# Nanobody mutants against MsrB

The target is peptide methionine sulfoxide reductase MsrB from Pseudomonadota.

Target sequence: MPRKIEKTDAEWREMLDPEQHRVARLKGTEAPYTGAYWNVWDAGQYHCLCCGAELFDASAKFDAGCGWPSFSAPAVAENVEEIEDFSHGMYRIEVVCQHCGAHLGHVFDDGPAPTGQRYCINSASIKLDKK

Starting nanobody, numbered sequentially along the chain: QLQLQESGPGLVKPSETLSLTCTVSGGSLNVEGDLWSWIRQPPGKGLEWIGHIDSDEDTNYNPSLKNRVTISVDTSKNQFSLKLSSVTAADTAVYYCARINIDEMRPESRGQGTLVTVSS

The predicted pose of the binder on its target:
């Protein structure tokens, strides 16, 4: 699917700090427990840091014990794309912002009922808009 | 199966250095992507991350603690350690060592925890 928002790498680098760029554009992973949101429980909406699309709601956030913010479902399913990821000798499902392609993290099937899903998301790719 | 076990004194006097060791069995400390971590939970409070060390011995520490924390490895014993200097009663907590692989993004493997009380 074509992206609704496309920018050059140079344009993204001007908007993002180095860690945000490394994670959201170059598919890096923030170190566990170092991000802004793994232990934040305020109500609100999490938007794509790069383009502002609504991705997750705090009501779906749960403590997964893994040092990254974790969600049981996206807030707007159409704004999240799931892509097979065979990197690092593993099979995982990458989660990206459908609008701009930002790398968000991965989804696993070991999450809580009723969805059974755990969206394990880099703080560096999202921004909380507190309610 | 990977196992982590914390060891060290359960009682430390104020102003002294808290020193803990994590013994790792069923796995190697020298795996790319593995972060060997120290976490604590003060009584009645949430978890607080202290820091981690990777296979290249690069460290990353919680900014609120960084000037008091040293994490190191002893590969010959398959152990990693925590030293927290100048302790106060606020450092009383259950201390856990943990392993998480940054590429896997799976829940950490965590030891049983050891209570360390800072008291005269």

All structures, and all verdicts on whether binding rises, falls or holds, are computed rather than measured.

## 1. E104L

Problem. Should the nanobody's E104L mutant be expected to bind worse than its parent, the starting design?

Solution. Yes, it is predicted to bind worse. E104, in the CDR3 loop, only grazes target M90, R92 and F108. With leucine there, the nanobody cannot be placed reliably on the target, so no new contacts are available to explain the loss. The parent stays.

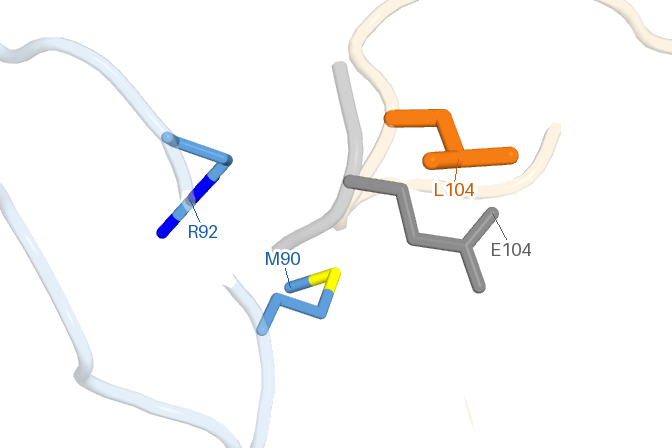
E104L beside target M90 and R92, with the old side chain in gray, the new one in orange and target residues in blue. The close-ups each come from a single predicted structure, whose polar contacts are dashed; only those that persist from model to model count as bonds in the text.

## 2. R106V

Problem. Does R106V in CDR3 leave predicted binding unchanged?

Solution. No, predicted binding goes down. R106 lightly brushes target C66 and R118, and the valine mutant has no dependable bound structure. A long, charged side chain may suit this position better than a short, branched one, though such faint contacts do not show why. Arginine is retained.

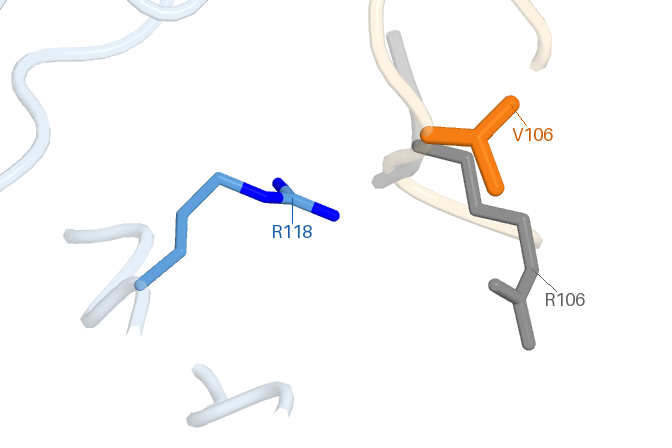
R106V near target R118.

## 3. I100V and D103Y

Problem. Is the CDR3 double mutant I100V with D103Y an improvement or a regression over the parent?

Solution. Neither; it is predicted to perform on par. Shortening I100 to valine preserves packing against target P32 and W68 but gives up C66. Tyrosine at 103 keeps the aspartate's contact with target H88 and its backbone hydrogen bond to R92, and also reaches M90. A loss and a gain may cancel, or both mutations may be neutral. Neither is carried forward.

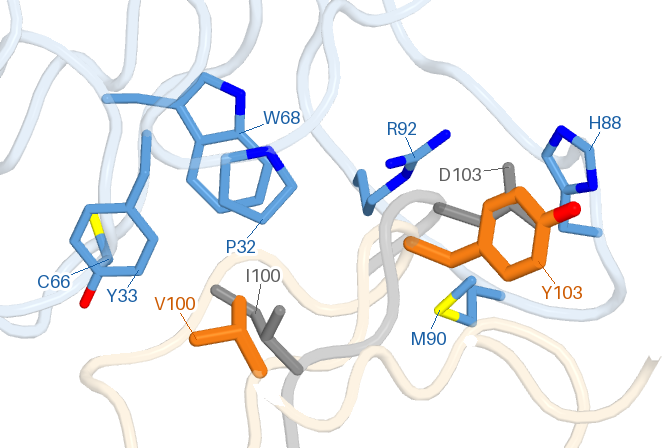
I100V and D103Y with target P32, C66, W68, H88, M90 and R92.

## 4. D103F and E104L

Problem. How would you characterise the impact of D103F with E104L on the bound state?

Solution. The modelled bound state is stabilised. F103 lies against target H88, M90 and R92, where aspartate packed only against H88, and the backbone hydrogen bond to R92 persists. L104 now rests on target M90 and bonds through its backbone to R118. Elsewhere, binder I100 gains target Y33, while binder M105 loses target T29.

Since E104L alone is unfavorable, phenylalanine probably supplies the benefit or changes how leucine fits, perhaps by forming a shared nonpolar patch over target M90. This mutant becomes the parent.

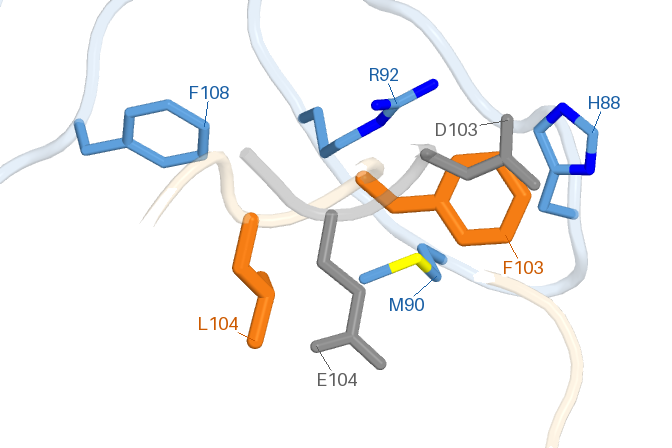
D103F and E104L with target H88, M90, R92 and F108.

## 5. L35Q and L104I

Problem. Do L35Q in CDR1 and L104I in CDR3 together strengthen predicted binding?

Solution. No, predicted binding gets far weaker. In the parent, L35 sits against target P32 and L104 against target M90; the mutant yields no trustworthy arrangement. Glutamine may be too polar for the proline ring, and isoleucine's branching near the backbone may disturb the hydrogen bond to target R118. Their effects cannot be separated, and both are dropped.

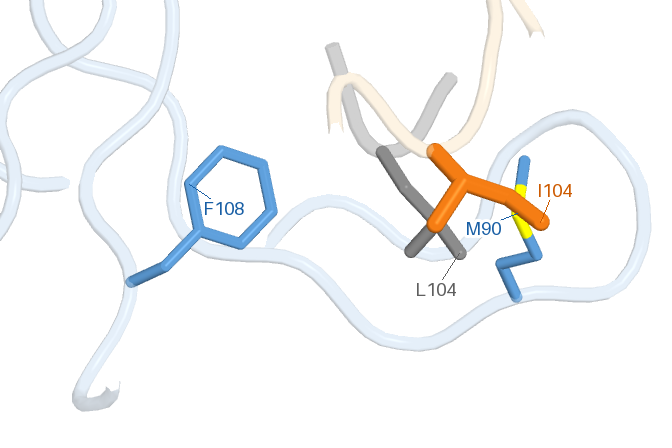
L104I near target M90 and F108.

## 6. F103S

Problem. In deciding what to keep, should we expect F103S to bind worse than the parent?

Solution. Yes, the prediction is far worse. Phenylalanine spans target H88, M90 and R92, whereas the serine mutant finds no convincing placement. A small polar side chain presumably cannot cover that surface. F103 stays.

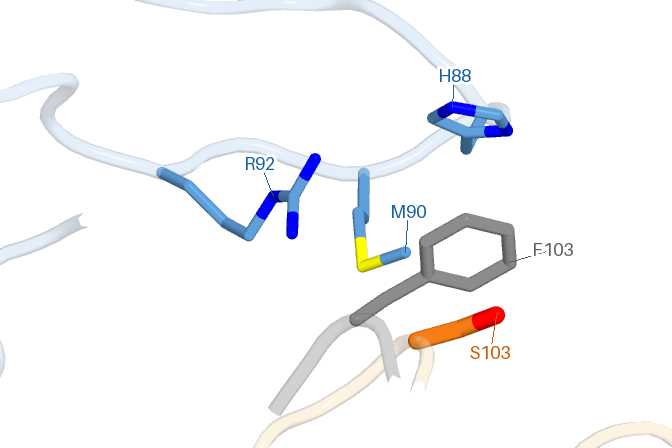
F103S beside target H88, M90 and R92.

## 7. N60L

Problem. Is predicted binding unchanged by N60L in CDR2?

Solution. No, predicted binding goes up. Asparagine and leucine both merely skim target A31, so the contacts do not account for the gain. One possibility is that leucine is easier to strip of water beside a nonpolar alanine. N60L joins the parent.

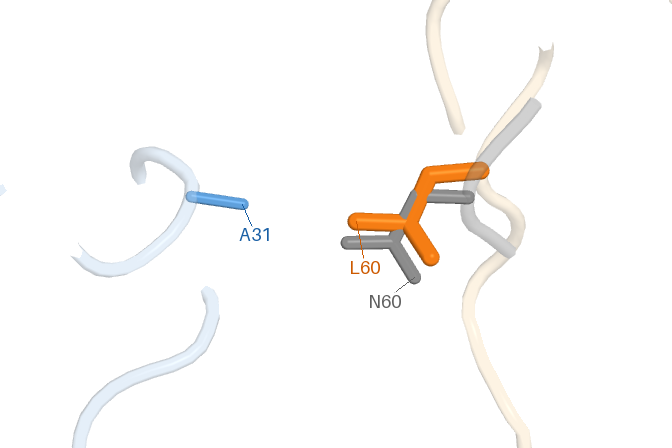
N60L near target A31.

## 8. I102N

Problem. In terms of binding, is I102N in CDR3 an improvement or a regression?

Solution. It is a predicted regression. Isoleucine packs against target T29 and W68, while asparagine makes only glancing contact with these and with E30 and P32. Binder I100 also loses target Y33. The threonine methyl group and tryptophan ring likely prefer a hydrocarbon neighbor to an amide. The parent is unchanged.

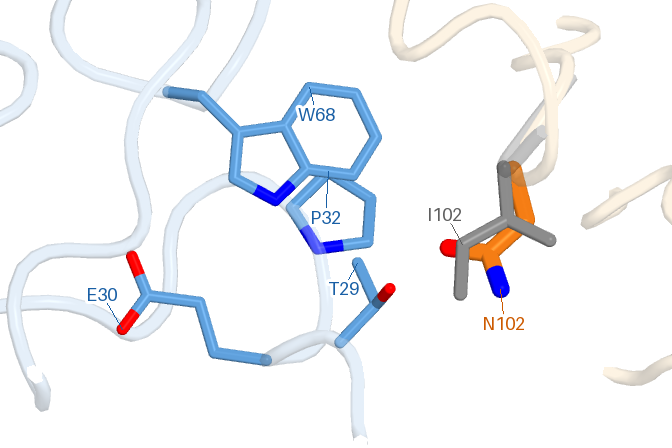
I102N among target T29, E30, P32 and W68.

## 9. P107R

Problem. What does P107R in CDR3 do to the bound state?

Solution. The computed bound state is greatly stabilised. Proline rests against target G65 and C66; arginine instead forms a hydrogen bond to the backbone of G65. The gain comes even though binder I102 loses its packing against target W68. The new bond may help, as may freeing the loop from proline's rigid ring. P107R is carried forward.

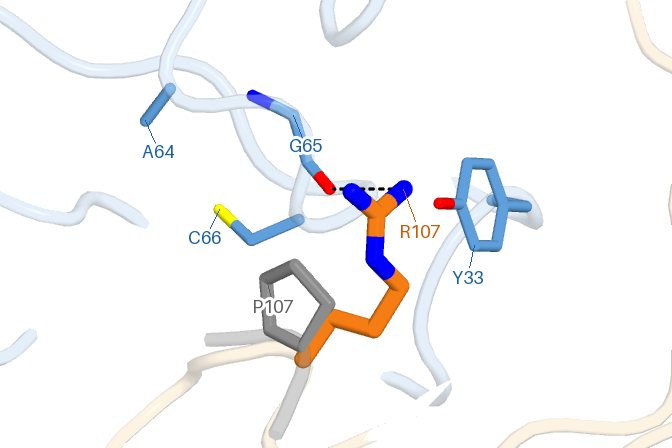
P107R with target Y33, A64, G65 and C66.

## 10. M105L

Problem. Does M105L in CDR3 strengthen the nanobody's predicted binding?

Solution. No, binding is expected to weaken. Methionine contacts target T29, W68 and C120. Leucine trades T29 for target F108 and keeps the backbone hydrogen bond to R118. Both side chains are nonpolar, so shape is the likelier issue: slender, flexible methionine may fit where a forked side chain fits less well. M105 remains.

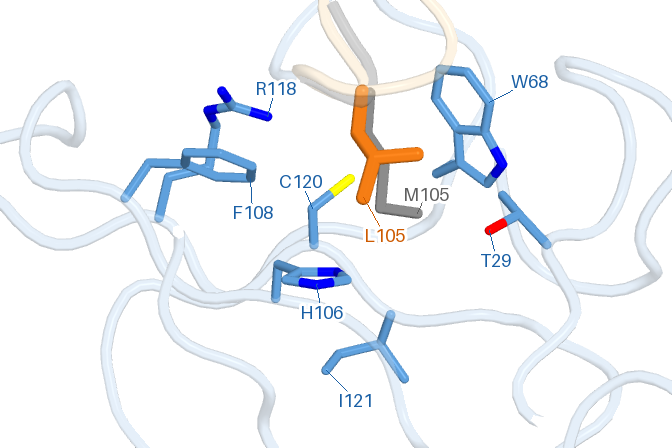
M105L among target T29, W68, F108, R118 and C120.

## 11. F103Y and M105P

Problem. Should a mutant carrying F103Y and M105P be expected to bind worse than the parent?

Solution. Yes, it is predicted to bind far worse. Y103 reproduces phenylalanine's contacts. P105 packs against target W68, F108 and C120, but the backbone hydrogen bonds from binder positions 104 and 105 to target R118 vanish, as does the bond from binder R107 to target G65.

Binder I102 regains target W68 and binder E108 bonds to target Y33, without making up the loss. Proline's backbone constraint is the likelier cause, although neither mutation is tested alone. Both are discarded.

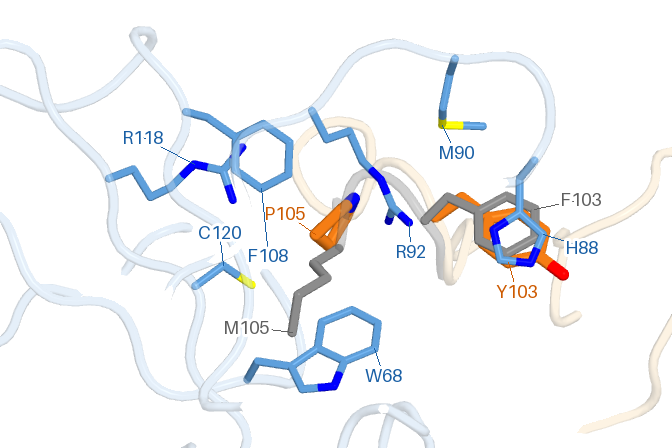
F103Y and M105P with target W68, H88, M90, R92, F108, R118 and C120.

## 12. R106W

Problem. Does R106W leave computed binding where it is?

Solution. No, computed binding falls sharply. In this parent, R106 forms a salt bridge with target D110, despite lying near the positive charge of target R118. Tryptophan packs against R118 and binder I102 regains target W68, but the salt bridge is gone. The charge pair appears to be worth more than the added packing, and arginine is kept.

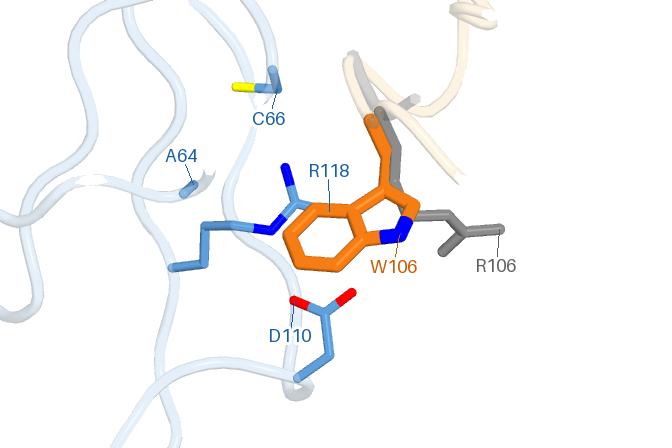
R106W near target A64, C66, D110 and R118.

## 13. F103M and R107M

Problem. Is F103M with R107M an improvement or a regression over the parent?

Solution. It is a predicted improvement. M103 keeps the packing against target H88 and M90 and the backbone bond to R92. M107 gives up the hydrogen bond to target G65 and only brushes Y33, G65 and C66, while binder I102 recovers target W68.

Neither mutation can be credited alone. Still, the G65 bond seems dispensable, suggesting that P107R may help largely by removing proline. Both methionines enter the parent.

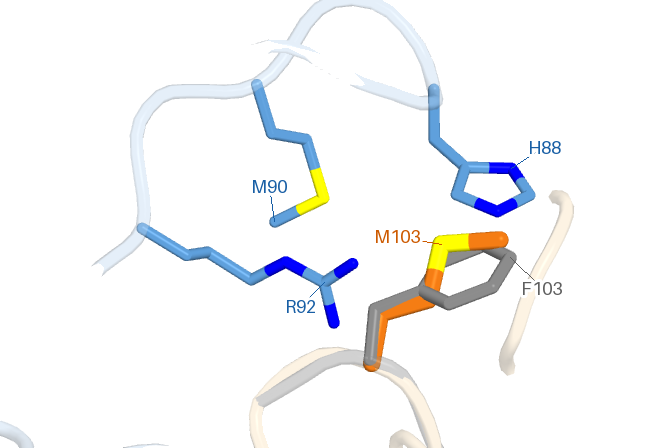
F103M beside target H88, M90 and R92.

## 14. L35P

Problem. How is the bound state affected by L35P in CDR1?

Solution. The modelled bound state is strongly destabilised. Leucine leans on target P32, whereas proline holds no lasting contact. Binder W49 and I100 both lose target Y33; W49 picks up target A31, and binder L47 meets target Y33 and W38. This reshuffling suggests that L35 helps seat the nanobody on that target loop. Leucine stays.

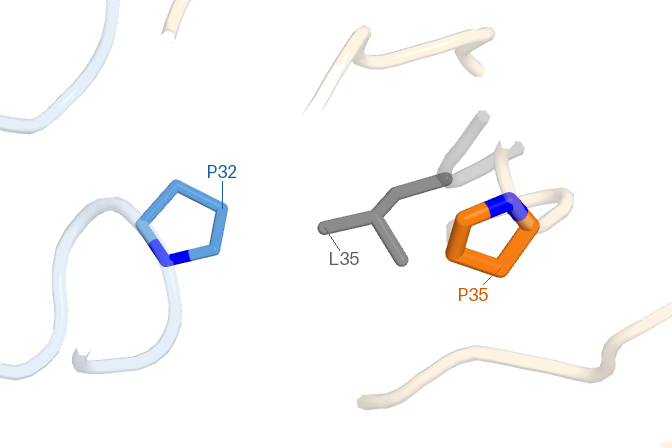
L35P beside target P32.

## 15. L60M

Problem. Is L60M in CDR2 expected to strengthen binding?

Solution. No, predicted binding stays about the same. Leucine grazes target A31 and T34, and methionine packs more fully against A31. The closer contact brings no clear benefit, so either nonpolar side chain seems adequate. The parent keeps L60.

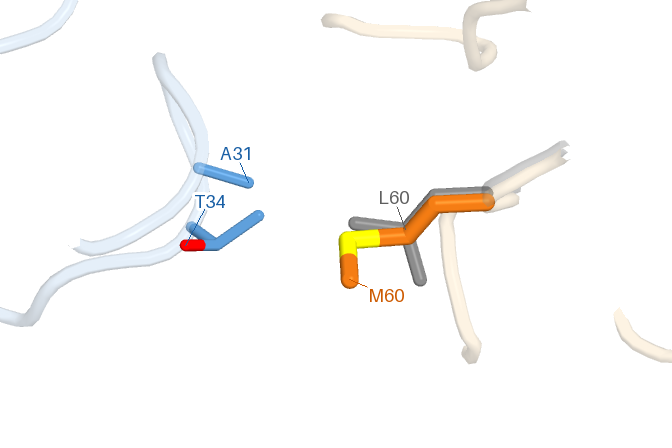
L60M near target A31 and T34.

## 16. M105D

Problem. Should we expect the M105D mutant to bind worse than the parent?

Solution. Yes, its predicted binding is far worse. Methionine nestles against target W68 and C120, with its backbone bonded to R118, and the aspartate mutant gives no reliable complex. Burying a short, charged side chain in these largely nonpolar surroundings is probably costly. M105D is rejected.

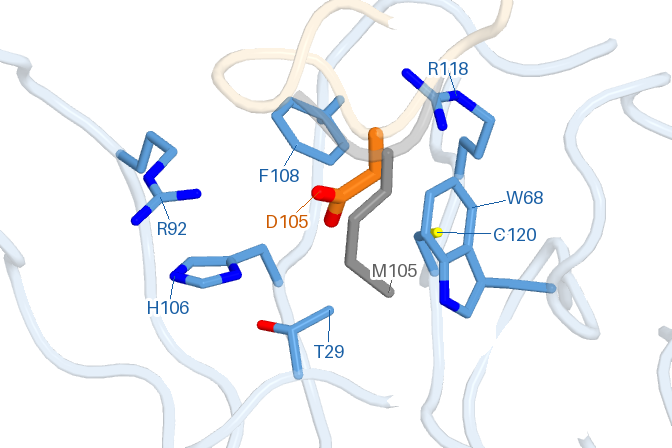
M105D among target W68, F108, R118 and C120.

## What this target wants

The best design overall carries N60L, D103M, E104L and P107M. It is predicted to bind far better than the start, and its interface is modelled with confidence.

Final sequence: QLQLQESGPGLVKPSETLSLTCTVSGGSLNVEGDLWSWIRQPPGKGLEWIGHIDSDEDTLYNPSLKNRVTISVDTSKNQFSLKLSSVTAADTAVYYCARINIMLMRMESRGQGTLVTVSS

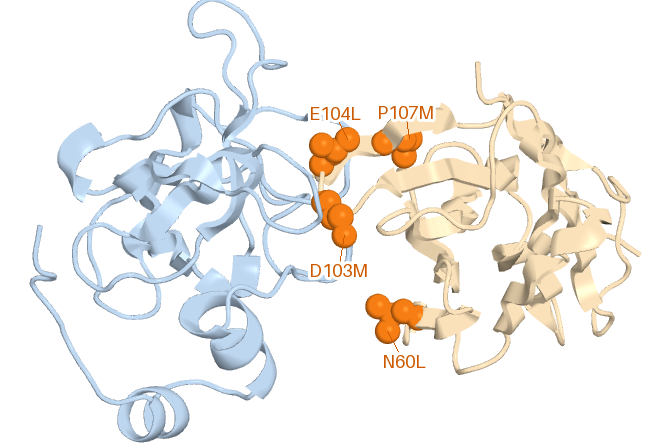
The whole final complex, with the target in pale blue, the binder in pale orange and side chains that differ from the start as orange spheres.

The predictions favor a largely nonpolar CDR3. Binder I100 covers target P32, Y33 and W68, binder I102 covers target T29 and W68, and binder M105 fits against target W68 and C120, where methionine is preferred even to leucine. Methionine or phenylalanine at 103, paired with leucine at 104, suits the target's H88 and M90 patch. Backbone hydrogen bonds tie binder positions 103 to 105 to target R92 and R118, and binder R106 supplies a positive partner for target D110.

Outside CDR3, the predictions favor leucine at 35 against target P32, and leucine or methionine at 60. Framework I39 and W49 pack against target Y33, and binder E32 bonds to target H88, though none of these three is varied.

The mutations to avoid, by these predictions, are polar replacements at 102 or 105, serine at 103, leucine at 104 while 103 is still aspartate, and loss of arginine at 106. Designs with proline at 35, 105 or 107 also fare worse.